A tryptophan on a β-strand lies amid the site considered here, on a DUF3788 domain-containing protein from Eubacteriales. The binder is a helical miniprotein of 82 residues. All structures and binding effects below are computed, not measured.

Target: MDWQDMFFQDNKPTPEQIKAFINSPLWDNLNNALTSTYDVEPKLEYSKCSMQRGWNVKYKKRGKSLCTLYPQEGSFKALVIVNESNRVEVDLFINTCCDYIKQIYSEIDFFKGSKWLMIQIDNTSVLNDTLELIKFRA

Starting binder: GDEEEIEALKKQFSFLARQNGIDVAASLEVAAKAYKKGMAEFEKVKAEEDDDDDDDDEKLPEFLFDGFMKFAKEAAEEEEEQ

Predicted structure:
């Protein structure tokens, strides 16, 4: 059963239900890193977008998005925004990243001053690169 | 200008569709229509919000992607009728 079919807009999931659906230790790893590093708490928001419909988990600091997390069965995606003002530093950092992150970054262009990196968090290497990218938002 | 922005948008949509396992051919016309529709919906949502949050950048891709997918779906349905 897909995430959006389990939790409609009027049926907000609990943290335990989200964790159980994702069923990946990388979920705790990411959430713990964000809360400990930035002293922030996640917010659940419901998205009506047809491709991303359902409850997602948002981290913000001082009104700015750090990332948005989209639950999937057995995994999750993280949307991380790269501002063009940070382009030089991020371009250099990307050269140190795993091939998956390099590929994502190279396949899209800046639009309206930002890149929207939708990252599938499937392994520790991708997770660590994603956490470093989030630092440019903080 | 506008053509460069639409091309960047086309790349973003193609990337997001592939990341969701969808193989949708994107064109400049489809991207332009998706942009107009997505921006209109985004502005409606932004105007209805009561708080002063200043970082809605993460919502913009969703609205633009929805517009793109609707136009791509309509094109696919017309091909099936032929």
């Amino acid at each position: 059963m897909d995430w959006q079919d389990m939790f409609f807009q009027d049926n907000k999931p609990t943290p335990e239900q989200i964790k159980a659906f994702i069923n990946s230790p990388l979920w705790d790893n990411l959430n713990n890193a964000l809360t400990s590093t930035y002293d922030v708490e996640p917010k659940l928001e419901y998205s009506k977008c047809s491709m991303q419909r359902g409850w997602n988990v948002k981290y913000k600091k001082r009104g700015k998005s750090l990332c948005t997390l989209y639950p999937q069965e057995g995994s999750f995606k993280a949307l991380v925004i790269v501002n063009e003002s940070n382009r030089v530093e991020v371009d250099l950092f990307i050269n140190t990243c795993c091939d998956y992150i390099k590929q994502i970054y190279s396949e899209i262009d800046f639009f309206k001053g930002s890149k929207w990196l939708m990252i599938q968090i499937d392994n520790t290497s991708v997770l660590n690169d994603t956490l470093e990218l989030i630092k440019f938002r903080a | 200008g506008d053509e460069e922005e639409i091309e960047a948008l086309k790349k973003q949509f193609s990337f997001l569709a592939r990341q969701n396992g969808i193989d949708v051919a994107a064109s400049l016309e489809v991207a332009a229509k998706a942009y107009k529709k997505g921006m209109a919906e985004f502005e409606k949502v932004k105007a209805e919000e009561d708080d002063d949050d200043d970082d809605d950048d993460e919502k913009l891709p969703e609205f633009l992607f929805d517009g793109f997918m609707k136009f791509a779906k309509e094109a696919a349905e017309e091909e099936e009728e032929q």

Each variant makes replacements in the parent, the best binder so far.

Relative to the parent, is the P61I variant a tighter or a looser binder?

Result: Tighter, by prediction, and it becomes the parent. Both side chains rest on target W116. Position 61 lies in helix 3, so isoleucine may help by supplying the backbone NH that proline lacks while staying hydrophobic.

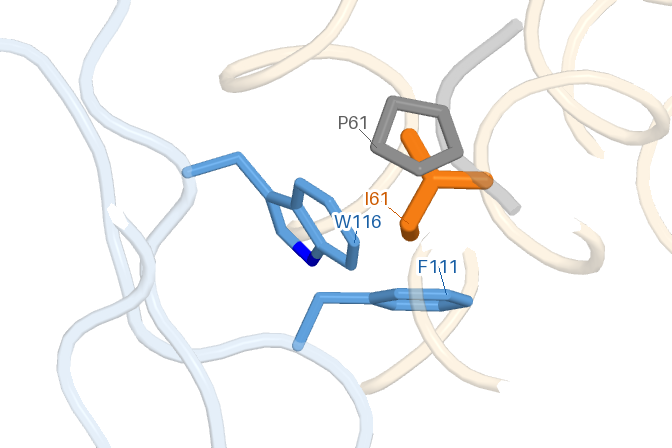
P61I near target F111 and W116, with the old side chain gray, the new one orange and target residues blue. Here and below, any dashes link polar atoms that lie close in one sampled model; the text goes by what most predictions agree on, which may be fewer bonds.

Does D66Q improve binding?

Result: No, predicted binding is worse. In helix 3, aspartate touches target C49 and hydrogen-bonds to S50. The variant cannot be placed reliably, so a poor fit of the longer glutamine is only a guess.

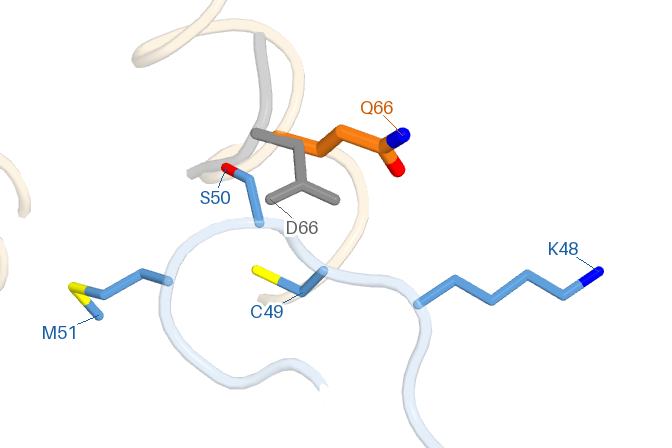
D66Q near target C49, S50 and M51.

Would E62F be worth keeping?

Result: Yes, modelled binding improves, and it is carried forward. This helix 3 position gives up a hydrogen bond to target S47, keeps C49 and reaches M51, L79 and W116. That largely nonpolar patch probably suits a ring better than a charge.

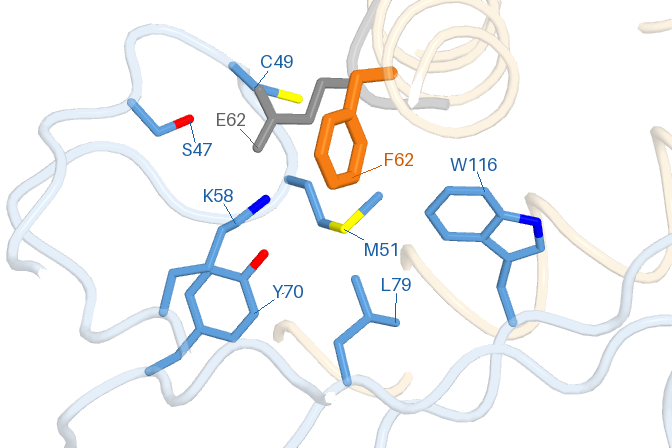
E62F among target S47, C49, M51, L79 and W116.

Does E58I damage binding?

Result: It does; predicted binding suffers. Isoleucine in helix 3 gains target L79 and I81 but forfeits the salt bridge to target K58, a trade that apparently does not pay here.

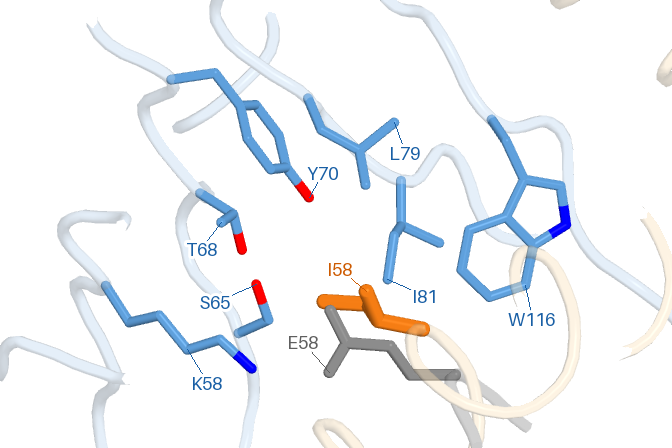
E58I near target K58, L79, I81 and W116.

What impact does A8V have on binding strength?

Result: Computed strength falls sharply. Either residue meets target F111 from helix 1, but with valine, binder Q12 loses its hold on target W116. The branched side chain may crowd a close fit.

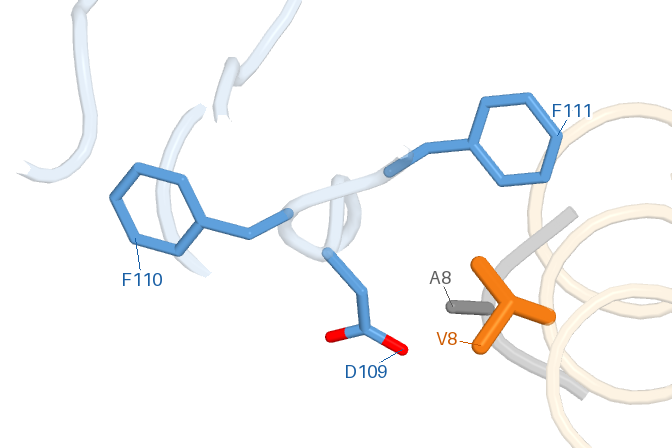
A8V beside target D109, F110 and F111.

Which way does affinity move with E5D+D54S+L64S?

Result: Far downward, as predicted, with no dependable placement. In the parent, E5 of helix 1 and L64 of helix 3 both cover target F111, while loop residue D54 grazes target G63. Shorter, polar side chains may uncover the ring, but no replacement is isolated.

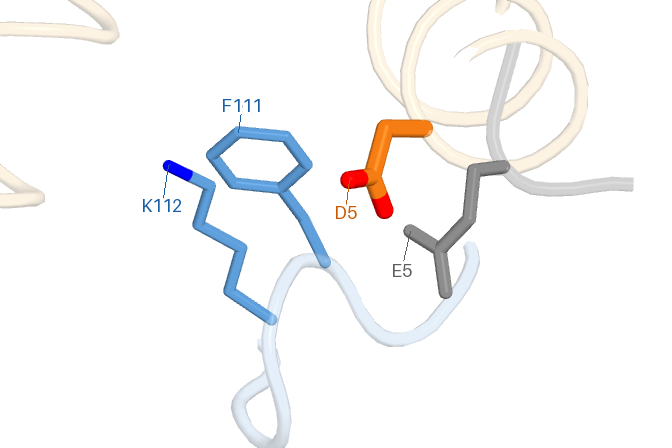
E5D beside target F111 and K112.

Is the R18E+Q19M variant tighter or looser than the parent?

Result: Looser, in the model. Reversing the charge at 18 in helix 1 removes a salt bridge to target E107, a plausible cause. Methionine at 19 stays against target M118 but cannot make glutamine's hydrogen bond to its backbone.

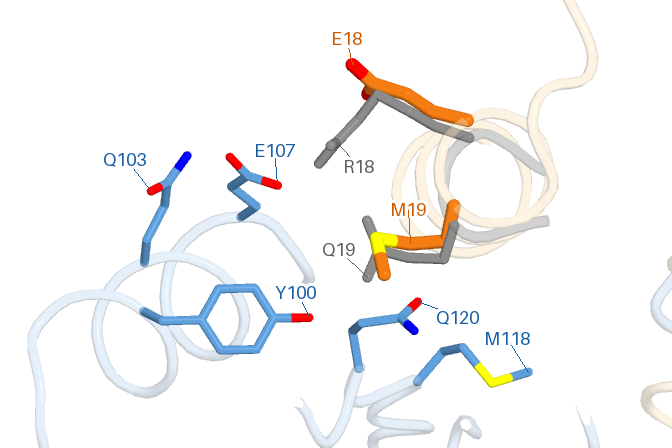
R18E+Q19M near target E107, M118 and Q120.

Does F13Y+Q19N+D55E improve binding?

Result: No, predicted binding is much worse. In helix 1, residue 13 loses a faint contact with target F111, and N19 bonds to target K77 instead of the M118 backbone. Loop residue E55 gains a salt bridge to target K60. Binder L16 and F62 both leave target W116, which may outweigh the gains.

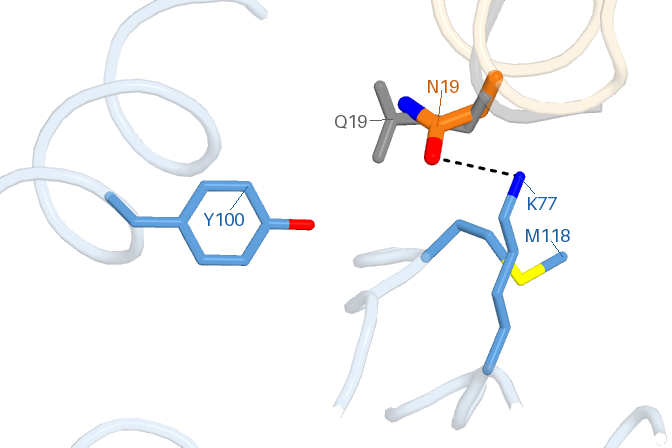
Q19N near target K77, Y100 and M118.

Would F15V+L60N be worth keeping?

Result: No, computed binding declines. From helix 1, F15 spans target I104, I108, L117 and M118; valine reaches only I108, and the binder shifts. Lost coverage is a likely factor, though residue 60 also gives up a slight contact with target K112.

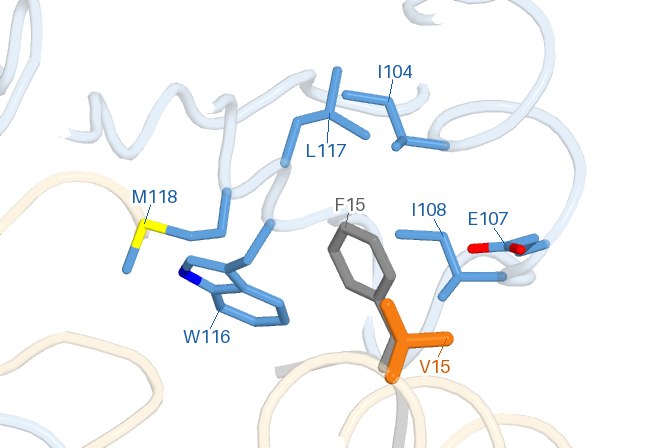
F15V near target I104, I108, L117 and M118.

Does L9M+K11L damage binding?

Result: It does, badly, by prediction. In helix 1, M9 still meets target F111, while L11 lies against target E107, I108 and D109 without lysine's salt bridge to D109. Leucine seems ill suited to this acidic edge, though methionine may share the blame.

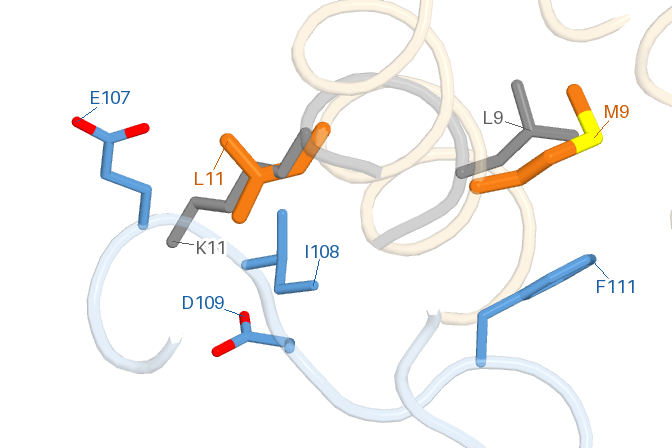
L9M+K11L near target E107, I108, D109 and F111.

What impact does E58M+I61V+D66N have?

Result: Predicted strength is about unchanged, and the parent stays. M58 swaps the bridge to target K58 for contact with L79 and I81. V61 keeps target W116 but loses F111, and N66 keeps target C49 without bonding to S50. Those polar links thus appear dispensable in this combination.

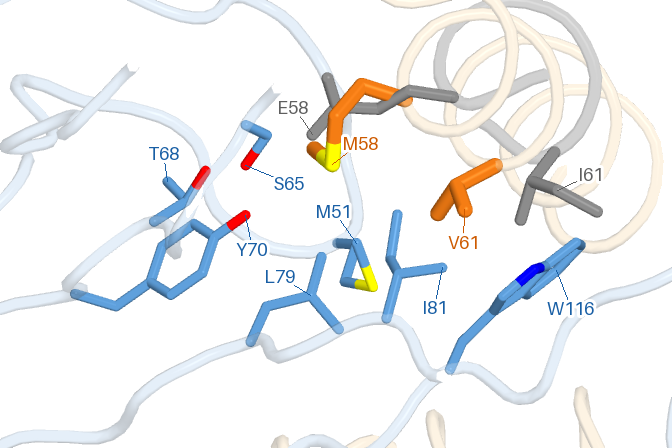
E58M+I61V near target L79, I81 and W116.

Which way does affinity move with Q12R+Y35L?

Result: Steeply downward in the calculation, which finds no trustworthy arrangement. In the parent, Q12 of helix 1 lies against target W116 and bonds to its backbone, while Y35 of helix 2 covers target F111 and K112 and bonds to the latter. Losing either could matter.

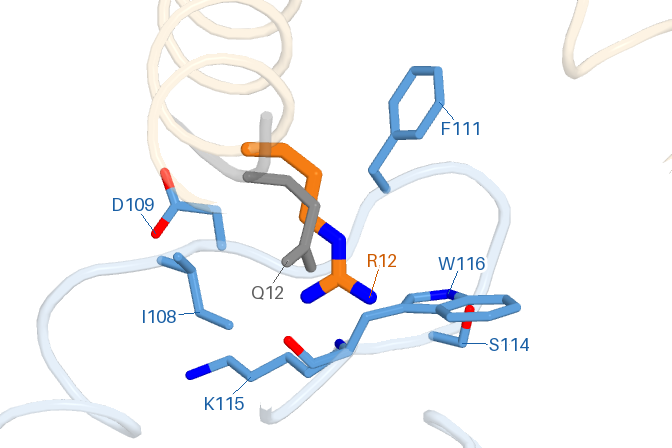
Q12R, overlaid on the earlier design's pose, near target I108, F111 and W116.

Is the F15R variant tighter or looser than the parent?

Result: Looser, by prediction. Arginine retains target I104 and I108 and adds a salt bridge to E107, but leaves L117 and M118. A compact ring may fill this spot better than a flexible, charged chain.

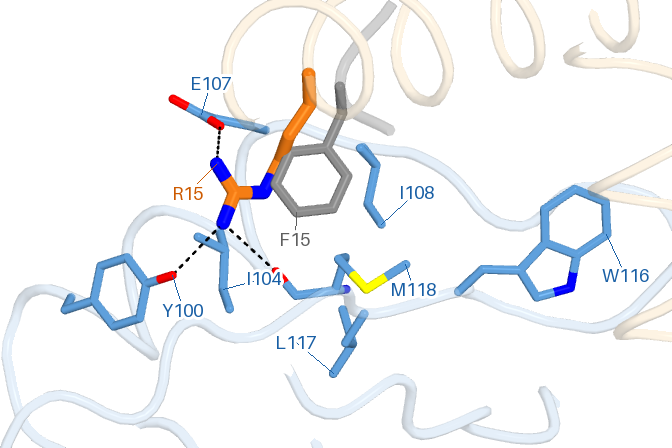
F15R near target I104, E107, I108 and M118.

Does F15H+Q19M improve binding?

Result: Yes, in the model, and the pair enters the parent. Histidine keeps a ring against target I104, I108 and M118 while hydrogen-bonding to E107 and the M118 backbone. M19 also lies against M118. Histidine may take over the backbone bond that glutamine made, so the replacements could be complementary.

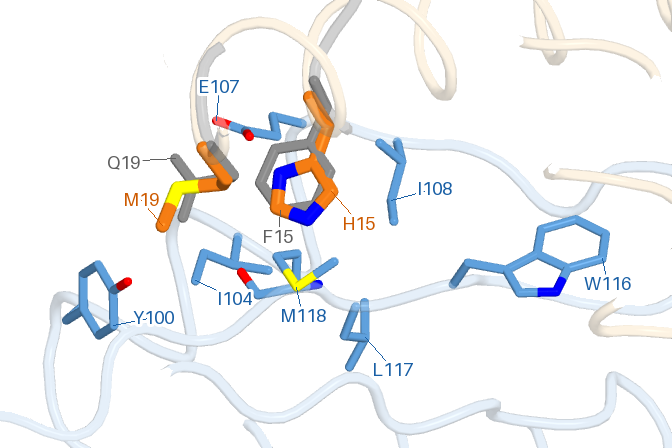
F15H+Q19M near target I104, E107, I108 and M118.

Would L16F+E49M+F65L be worth keeping?

Result: Yes, predicted binding improves, and all three are adopted. In helix 1, F16 adds target L79 and W116 to leucine's contacts with M51 and M118. L65 in helix 3 still meets target M51, and loop position 49 makes no lasting contact either way. Fuller hydrophobic packing is a plausible, unisolated cause.

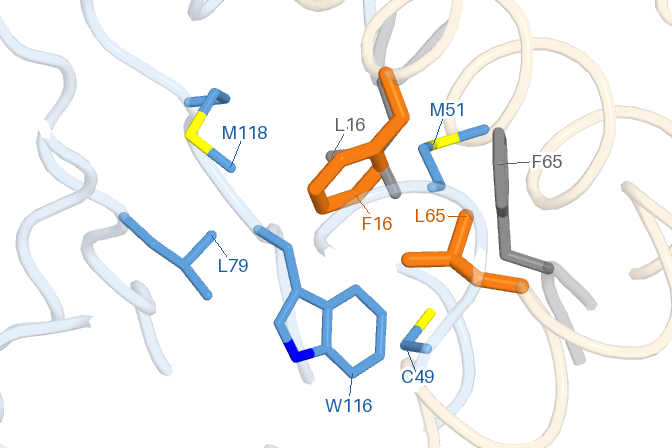
L16F+F65L near target M51, L79, W116 and M118.

Does E58D+L64F damage binding?

Result: It does; modelled binding suffers greatly. The shorter D58 trades its links to target K58 and T68 for S65 and I81. F64 touches target F111 as leucine did, but binder Y35 loses target K112, hinting at crowding.

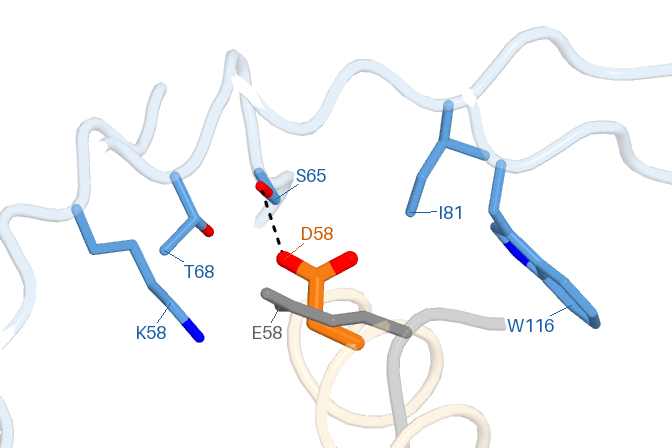
E58D near target K58, S65, T68 and I81.

What impact does A40K+F42Y+L64F have?

Result: Predicted strength drops heavily. Positions 40 and 42 in helix 2 have no stable target contact before or after. F64 remains on target F111 while binder Y35 loses it, again suggesting excess bulk, although effects on the fold are possible.

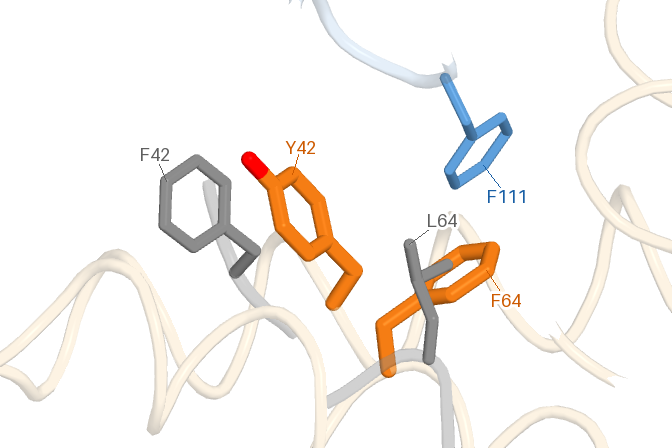
F42Y+L64F, with target F111.

Which way does affinity move with D54E+L64F?

Result: Far downward, by prediction. Loop residue 54 exchanges contact with target K64 for a salt bridge to target K60. F64 still meets target F111, and binder Y35 again loses target K112. L64F is the common suspect in these declines, though it is never tested alone.

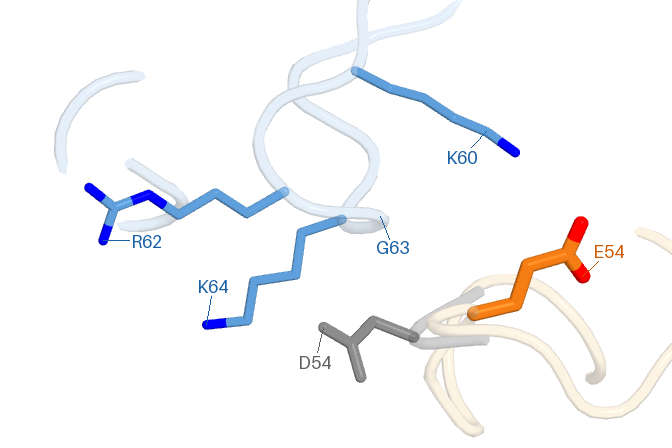
D54E near target K60, G63 and K64.

The best design overall carries P61I+E62F+F15H+Q19M+L16F+E49M+F65L. It is predicted to bind far better than the start, with a confidently modelled interface.

Final binder: GDEEEIEALKKQFSHFARMNGIDVAASLEVAAKAYKKGMAEFEKVKAEMDDDDDDDDEKLIFFLLDGFMKFAKEAAEEEEEQ

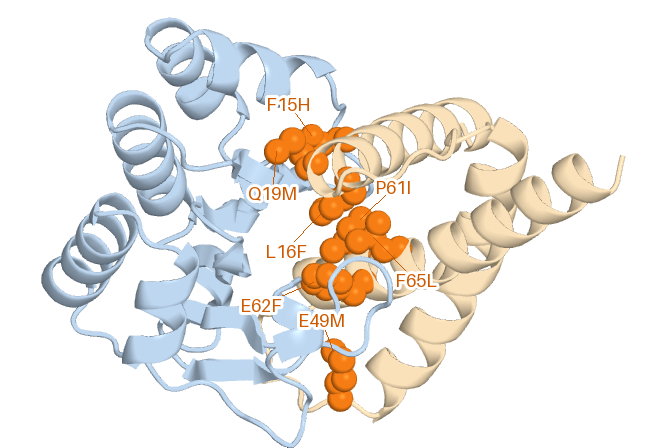
The final complex, with the target pale blue, the binder pale orange and side chains that differ from the start as orange spheres.

What does this target want from a binder?

The predictions favor a hydrophobic core over target M51, L79, W116 and M118, with phenylalanine at binder positions 16 and 62, isoleucine at 61, leucine at 65 and methionine at 19. At 15 they favor a ring, best as histidine paired with M19, offering both packing and hydrogen bonds. Around target F111, they favor keeping the binder's small A8 along with L9, Y35 and L64.

The preferred polar pattern keeps binder K11 and R18 opposite target D109 and E107, Q12 on the target W116 backbone, E58 near target K58, and a short side chain at 66. Much of this evidence comes from combined replacements. The predictions argue against extra bulk at 8 or 64, serine at 64, valine or arginine at 15, and removing the positive charges that face the target's acidic edge.